The target is the DUF7683 domain-containing protein from Streptomyces, or possibly one domain of it.

Target sequence: MKYVVVSYDKVSEAVEEETDVSSVGAERLAELIGVPVERLVDAYPLEERHRAALSAWAGLTFAADVYDYFLEVEAD

Starting antibody Fv, numbered sequentially along each chain: VH: QVQLVQSGAEVKKPGASVKVSCKASGYDFPYYPLHWVRQAPGQGLEWIGYILFYFGFTYYNQKFKNRVTMTRDTSTSTAYMELSRLRSEDTAVYYCARRAETSSPRRRALAIWGQGTTLTVSS VL: DIQMTQSPSSLSASVGDRVTITCKASQSLSSSGKNFLNWYQQKPGKAPKLLIYAASKLQSGVPSRFSGSGSGTDFTLTISPVQAEDFATYYCQQGYSANPTFGAGTKLELK

In silico complex, binder last:
């Protein structure tokens, strides 16, 4: 399982950036989203509290006035 | 056996609303979003939106966001799509769909489809 | 929205033929070596059936005579050899943006 933060431009809907956050760990990501780790298998919109945690854990910078952000799960 | 079974055909007048149901079986319903896709007669496919059941989060195609509401009832494993202020252009088959377990959700590949619900909007 | 252009809009083939259908996107559907293009088959009165995901990956239960290729903006679906049950309409679909879009379809008809 690979975990990616994907940014989508609010106007064009184009992908702007994809950032691998797998190093944060599946258990921490699952706890943040609020699902069991074995169920962390979908696309999850990132609210402000989620983005704050990811900034702290992985050094991500968010421009939420321009982009929508999702945590997305990739199968190898 | 993963299945999506939809409610029956609907006939509505312009200005009315319709609520289509999609009952899921054979998987853990709350952990997979359901997508809604429609197809007007003789035309291609148009994505309407999806709902994440665990949080109730919805994401709609902007074309529909002022007229569509997607909801769910986890106790019955059933998703709903309500479309309001119906127009004749809303005449279509409406599908619910779910992603494949083996494909990344990022791919938005829809492997499991309901049988479709025909909506006719006429005076 | 990302526009998806399929060609041809229809074609005729005989059982045993090799058929190629193309799909062109208005912007790249590739990121980090991954492709976000899916192919579906649809028969009259039936829901679409997923054939190919990630441009080239065969969905479970789909015969190996179906194959997909391409990257960036240009993708192809190949059916070789065409069988009687393959006469249907084929759609490409981008999963790159948060708002998926479909091509207008390619109808494959018996010659």
């Amino acid at each position: 399982m690979k975990y990616v933060v994907v940014s989508y431009d609010k106007v064009s809907e184009a992908v702007e950036e994809e950032t691998d956050v797998s190093s944060v760990g599946a258990e921490r990501l699952a706890e943040l989203i609020g699902v069991p780790v074995e169920r962390l298998v979908d696309a999850y919109p990132l609210e402000e509290r989620h983005r704050a945690a990811l900034s702290a854990w992985a050094g991500l910078t968010f421009a939420a006035d321009v982009y929508d952000y999702f945590l997305e799960v990739e199968a190898d | 056996q993963v299945q999506l079974v939809q409610s029956g055909a609907e006939v509505k007048k312009p200005g009315a609303s319709v609520k289509v149901s999609c009952k899921a079986s054979g998987y853990d319903f709350p952990y997979y979003p359901l997508h809604w896709v429609r197809q007007a007669p003789g035309q291609g496919l148009e994505w309407i939106g999806y709902i994440l059941f665990y949080f109730g989060f919805t994401y709609y195609n902007q074309k529909f966001k002022n007229r569509v509401t997607m909801t769910r009832d986890t106790s019955t494993s059933t998703a709903y799509m309500e479309l309001s202020r119906l127009r004749s252009e809303d005449t279509a088959v409406y599908y619910c769909a779910r992603r494949a377990e083996t494909s990344s959700p990022r791919r938005r590949a829809l492997a499991i489809w309901g049988q479709g619900t025909t909506l006719t909007v006429s005076s | 929205d990302i526009q998806m252009t399929q060609s041809p809009s229809s074609l005729s083939a005989s059982v045993g033929d090799r058929v190629t259908i193309t799909c062109k996107a208005s912007q790249s559907l590739s990121s980090s070596g991954k492709n976000f293009l899916n192919w579906y088959q649809q028969k009259p009165g039936k829901a679409p059936k997923l054939l190919i995901y990630a441009a080239s990956k065969l969905q479970s239960g789909v015969p190996s005579r179906f194959s997909g290729s391409g990257s960036g903006t240009d993708f192809t679906l190949t059916i070789s050899p065409v069988q009687a049950e393959d006469f249907a309409t084929y759609y490409c679909q981008q999963g790159y943006s948060a708002n998926p879009t479909f091509g207008a379809g390619t109808k494959l008809e018996l010659k």

All structures and binding outcomes described here are computed predictions, and none comes from an assay.

## Design 1: Heavy-chain F55D + R108E

For heavy-chain F55D + R108E, the model expects binding to fall. In the starting antibody, which serves as the first parent sequence, heavy-chain F55 rests against target I33, while heavy-chain R108 forms a hydrogen bond with target Y8 and a salt bridge with target E72. The variant cannot be placed reliably, so its contacts are unknown. Putting one acid beside a hydrophobic residue and another near a glutamate is plausibly unfavorable, but the two effects cannot be separated. Neither swap is kept.

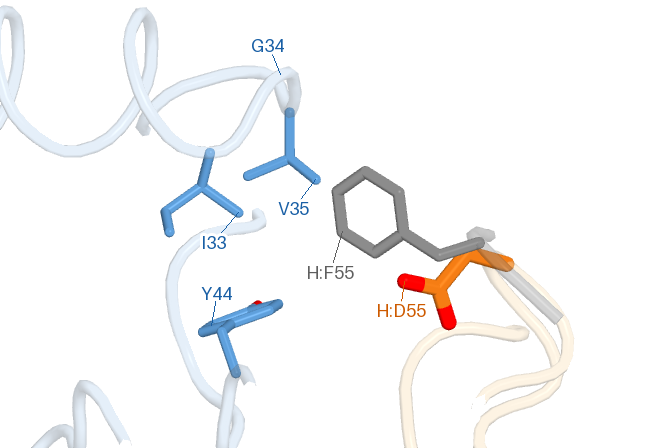
Heavy-chain F55D, with the old side chain in gray, the new one in orange, and target I33, G34, V35 and Y44 in blue. Only one of the repeated predictions is pictured each time, with dashes for its possible hydrogen bonds; the text counts only contacts that most of the models share.

## Design 2: Heavy-chain F57Y + P105G

Following heavy-chain F57Y + P105G, the target is predicted to be bound less well than by the parent sequence. Heavy-chain F57 originally lies against target P45, and heavy-chain P105 against target V41, D42 and V73. No dependable pose emerges for the variant. Tyrosine adds only a hydroxyl, whereas glycine removes a ring and frees the backbone, which might loosen CDR-H3. This design alone cannot assign the loss, and both swaps are dropped.

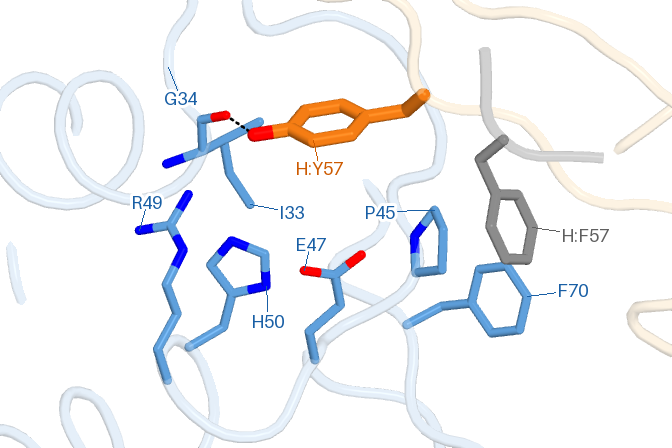
Heavy-chain F57Y, with target residues including I33, P45 and F70.

## Design 3: Light-chain A98R

With light-chain A98R applied, modelled binding is enhanced. The alanine touches target Y8. Arginine keeps that contact, reaches target F70 and forms a backbone-to-backbone hydrogen bond with target E13. Its long side chain probably covers the aromatic surface better than a methyl group can. Elsewhere, heavy-chain Y54 gains a hydrogen bond to the backbone of target G34, while light-chain N99 loses its hold on target E13. The swap enters the parent sequence.

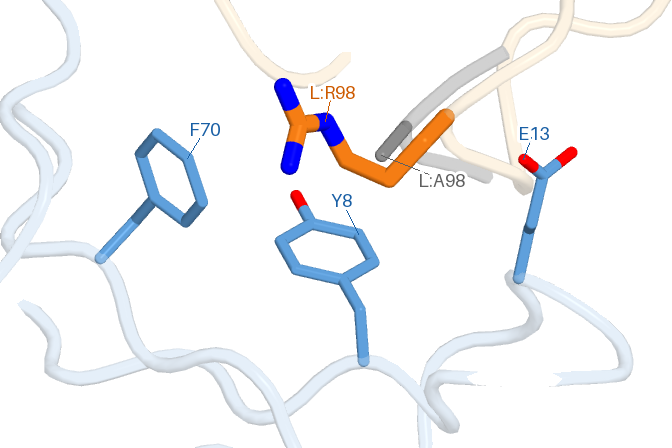
Light-chain A98R beside target Y8, E13 and F70.

## Design 4: Heavy-chain R107E + light-chain N99P

Predicted affinity for the heavy-chain R107E + light-chain N99P variant stays about the same. The arginine's salt bridge to target D76 disappears, as does the asparagine's faint contact with target E13, and neither replacement engages the target steadily. New hydrogen bonds from light-chain Y96 to target E18 and from light-chain S97 to the backbone of target E13 may compensate. The parent sequence is unchanged.

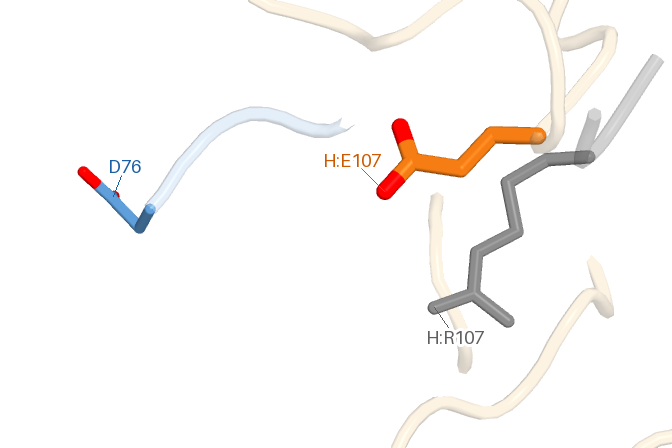
Heavy-chain R107E and target D76.

## Design 5: Light-chain N99H

For light-chain N99H, the model expects binding to rise. Histidine, like asparagine, only grazes target E13, so the local contacts do not explain the gain. The effect may be indirect: heavy-chain S104 gains a hydrogen bond to the backbone of target D76, although heavy-chain R106 loses its salt bridge to target E72. The swap is carried forward.

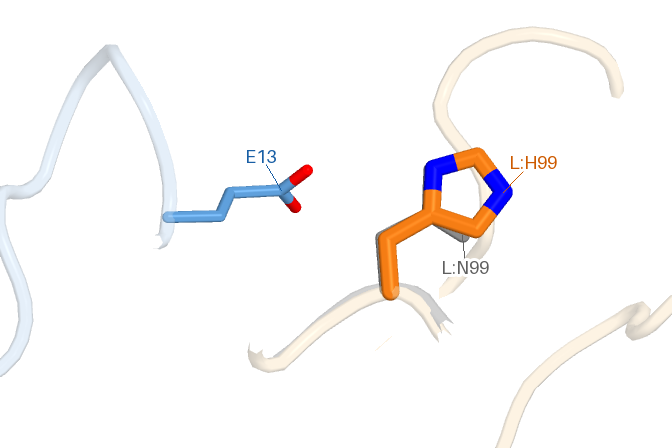
Light-chain N99H and target E13.

## Design 6: Heavy-chain Y54R + R99S

Following heavy-chain Y54R + R99S, the target is expected to be bound far less well than by the parent sequence. Heavy-chain Y54 normally covers target G34 and V35 and hydrogen-bonds to the glycine's backbone. Heavy-chain R99 bonds to the backbone of target V41 and pairs with target D42. The variant has no trustworthy pose. Removing an aromatic ring and a charged anchor together probably undermines both sites, though each swap's share is unknown. Both are discarded.

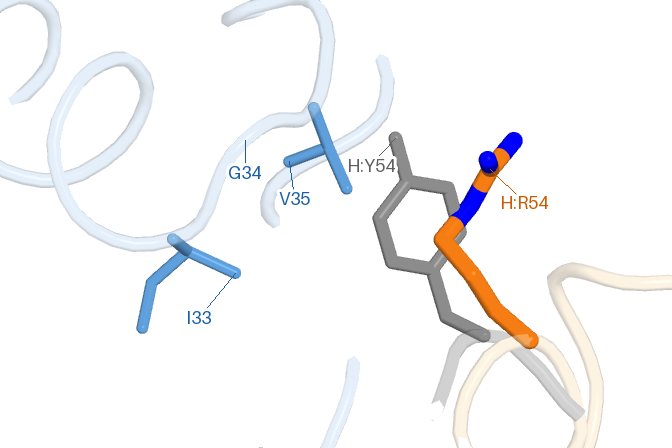
Heavy-chain Y54R with target I33, G34 and V35.

## Design 7: Heavy-chain R99K

With heavy-chain R99K applied, computed binding is reduced. Lysine preserves the hydrogen bond to the backbone of target V41 but loses the salt bridge to target D42. Positive charge alone therefore seems insufficient. Arginine's broad guanidinium group can serve neighboring acceptors at once, an arrangement that lysine's amine apparently fails to reproduce here. The arginine stays.

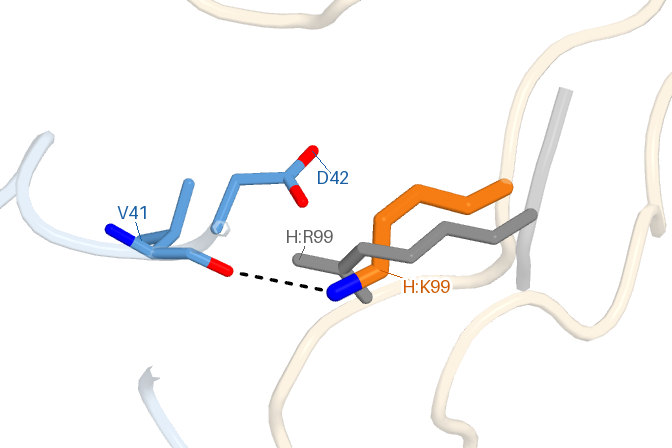
Heavy-chain R99K beside target V41 and D42.

## Design 8: Light-chain R98K

Predicted affinity for the light-chain R98K variant goes down. In the current parent sequence, this arginine contacts target Y8 and F70, shares a backbone hydrogen bond with target E13, and also forms a salt bridge with target D68. Lysine retains only the aromatic contacts. This suggests that arginine's reach and polar interactions matter alongside its packing, and the swap is not kept.

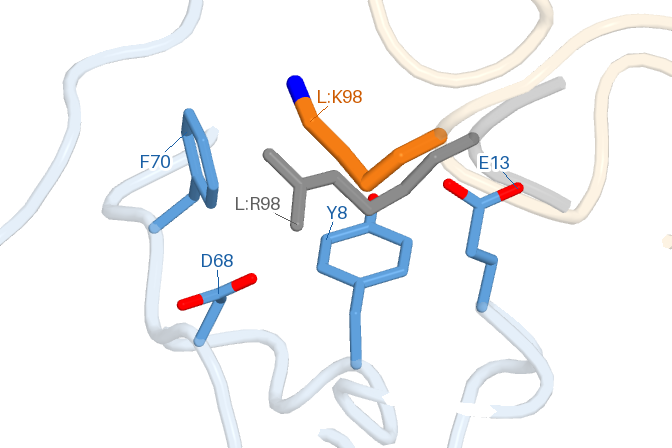
Light-chain R98K among target Y8, E13, D68 and F70.

## Design 9: Heavy-chain R106H

For heavy-chain R106H, the model expects binding to weaken. Arginine lies along target V15, E18 and E72 and forms a salt bridge with target E18. Histidine makes no lasting contact. Being shorter and mostly uncharged at neutral pH, it is probably a poor partner for this acidic patch. The parent sequence stands.

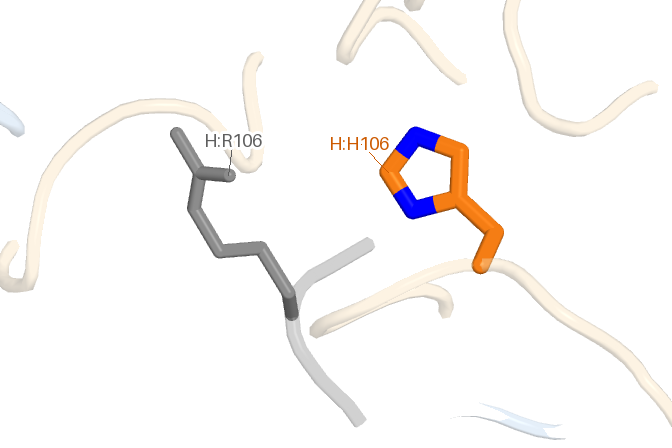
Heavy-chain R106H, with the old binder laid onto the new pose and no target residue near enough to draw.

## Design 10: Heavy-chain R108T

Following heavy-chain R108T, the target is predicted to be held less tightly than by the parent sequence. The arginine's hydrogen bond to target Y8 is lost, and threonine finds no stable partner, probably because it is too short. Heavy-chain S104 also loses hydrogen bonds to target D76, so the disturbance may spread along CDR-H3. The swap is set aside.

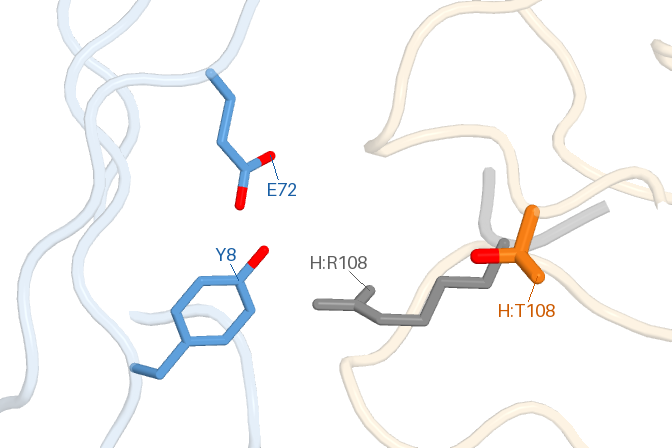
Heavy-chain R108T with target Y8 and E72.

## Design 11: Heavy-chain T102R

With heavy-chain T102R applied, predicted binding is reduced. Threonine only brushes target A75 and D76, and arginine makes similarly faint contact with target V41 and A75. Contacts elsewhere are both gained and lost, leaving no clear explanation. The added charge forms no salt bridge of its own, and threonine is retained.

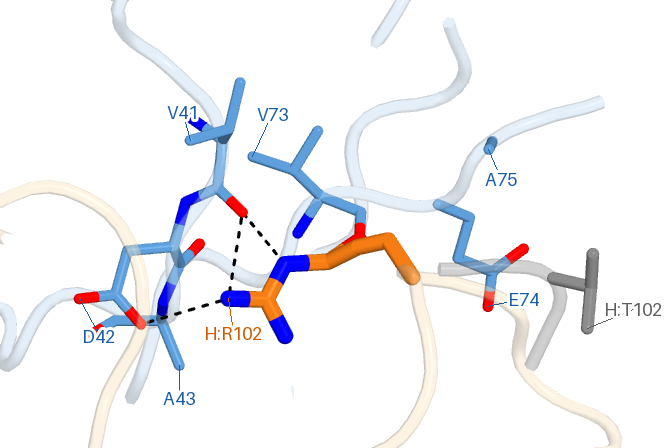
Heavy-chain T102R, with the old binder laid onto the new pose, near target residues including V41, D42 and A75.

## Design 12: Heavy-chain D28F

Predicted affinity for the heavy-chain D28F variant drops. This CDR-H1 aspartate both touches target R39 and forms a salt bridge with it. Phenylalanine still lies against the arginine but offers no opposite charge, and packing alone appears to be an inadequate replacement. The parent sequence keeps its aspartate.

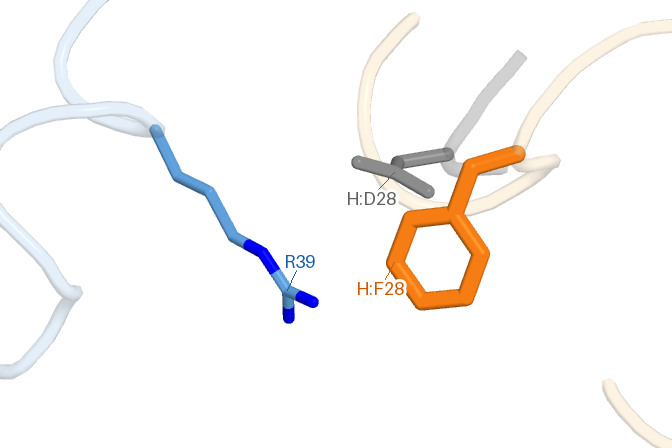
Heavy-chain D28F beside target R39.

## Design 13: Heavy-chain R106L

For heavy-chain R106L, the model expects binding to decline. Leucine maintains neither the salt bridge to target E18 nor the packing against target V15 and E72. Together with the histidine result, this suggests that the site calls for a long, positively charged side chain. The swap is dropped.

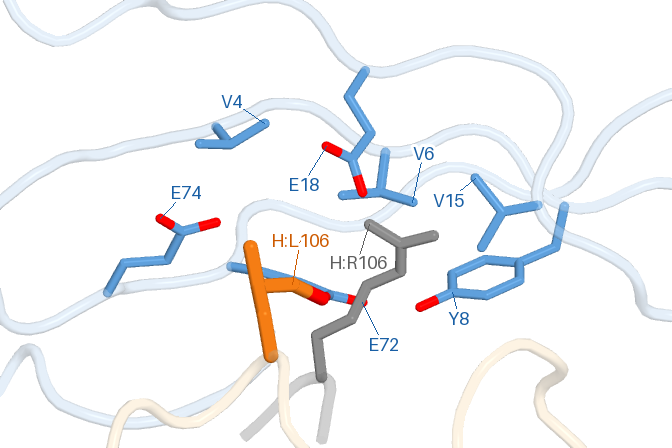
Heavy-chain R106L, with target residues including V15, E18, E72 and E74.

## Design 14: Heavy-chain D28Y

Following heavy-chain D28Y, the target is expected to be bound more weakly than by the parent sequence. Tyrosine touches target R39 and hydrogen-bonds to it, but the salt bridge is gone, as is the one between heavy-chain R99 and target D42. Both aromatic replacements remove the negative charge, making that the likely shared cause. Aspartate again stays.

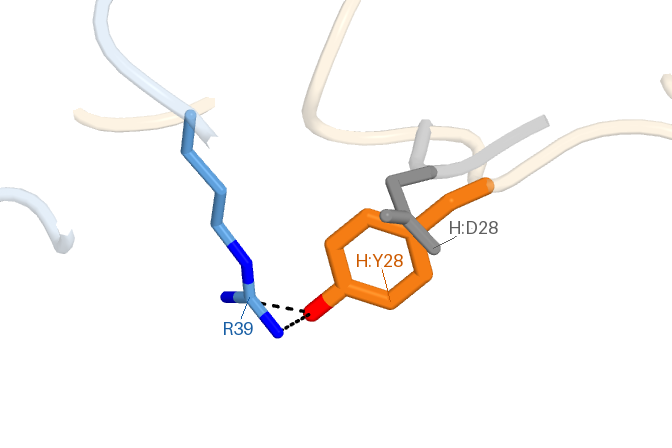
Heavy-chain D28Y beside target R39.

## Design 15: Heavy-chain F57Y

With heavy-chain F57Y applied alone, modelled binding is enhanced. Tyrosine contacts target P45 and F70 just as phenylalanine does, and no new hydrogen bond appears, so the contacts leave the gain unexplained. The swap joins the parent sequence. The result also points to heavy-chain P105G as the likely liability in design 2, although the light chain has changed since then.

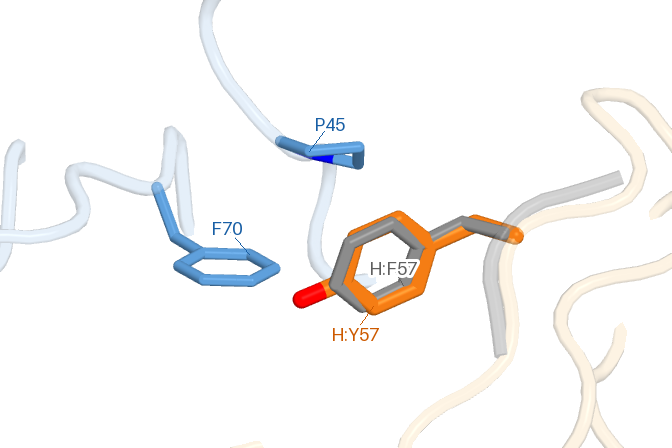
Heavy-chain F57Y with target P45 and F70.

## Design 16: Heavy-chain P33F + light-chain Y96I

Predicted affinity for the heavy-chain P33F + light-chain Y96I variant goes up. Where proline touches only target D42, phenylalanine also reaches target A43 and adds a backbone hydrogen bond to target D42. Replacing proline makes a backbone NH available, which may permit that bond. Light-chain I96 keeps the tyrosine's contact with target V15. Neither swap is tested alone, so neither can take the credit, and both are kept.

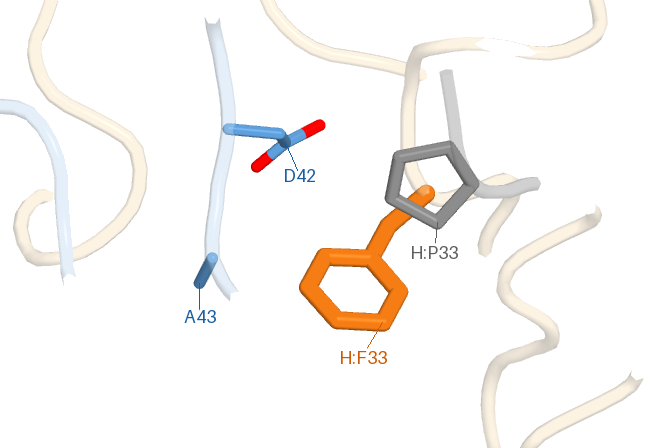
Heavy-chain P33F beside target D42 and A43.

## The resulting antibody

The best design combines heavy-chain P33F + F57Y with light-chain Y96I + A98R + N99H. It is predicted to bind far better than the starting antibody, and its interface is modelled with confidence.

Final sequence: VH: QVQLVQSGAEVKKPGASVKVSCKASGYDFPYYFLHWVRQAPGQGLEWIGYILFYFGYTYYNQKFKNRVTMTRDTSTSTAYMELSRLRSEDTAVYYCARRAETSSPRRRALAIWGQGTTLTVSS VL: DIQMTQSPSSLSASVGDRVTITCKASQSLSSSGKNFLNWYQQKPGKAPKLLIYAASKLQSGVPSRFSGSGSGTDFTLTISPVQAEDFATYYCQQGISRHPTFGAGTKLELK

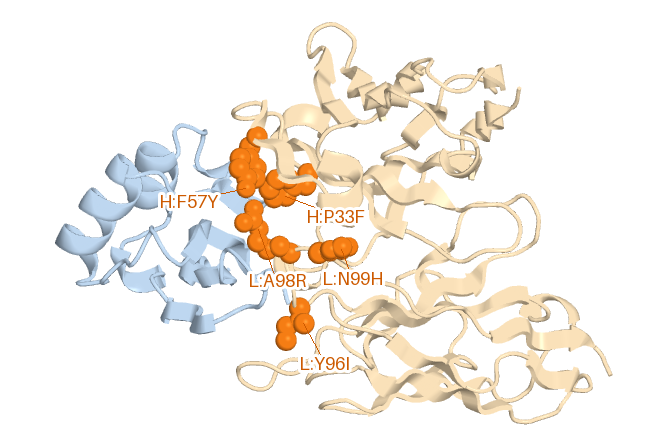
The final complex, with the target in pale blue, the binder in pale orange, and side chains that differ from the start as orange spheres.

## What the target wants from a binder

The predictions favor arginines placed to meet particular partners on a largely acidic surface. Heavy-chain R99 pairs with target D42, heavy-chain R106 with target E18, E72 and E74, and heavy-chain R108 bonds to target Y8. Light-chain R98 spans target Y8 and F70 and pairs with target D68. The charges are reversed at heavy-chain position 28, where aspartate is preferred over an aromatic ring opposite target R39.

Aromatic and nonpolar side chains supply much of the remaining contact. The favored design sets heavy-chain F33 against target D42 and A43, heavy-chain Y54 against target G34 and V35, and heavy-chain Y57 against target P45 and F70. It also retains heavy-chain P105 and places light-chain I96 on target V15. Of these, only heavy-chain Y57 is supported by a single swap. Histidine is favored at light-chain position 99, for reasons that remain unclear.

The predictions argue against lysine at heavy-chain position 99 or light-chain position 98, shorter neutral residues at heavy-chain positions 106 and 108, and paired acids at heavy-chain positions 55 and 108. They also discourage an extra arginine at heavy-chain position 102: positive charge appears to help where its length and shape bring it to a specific partner.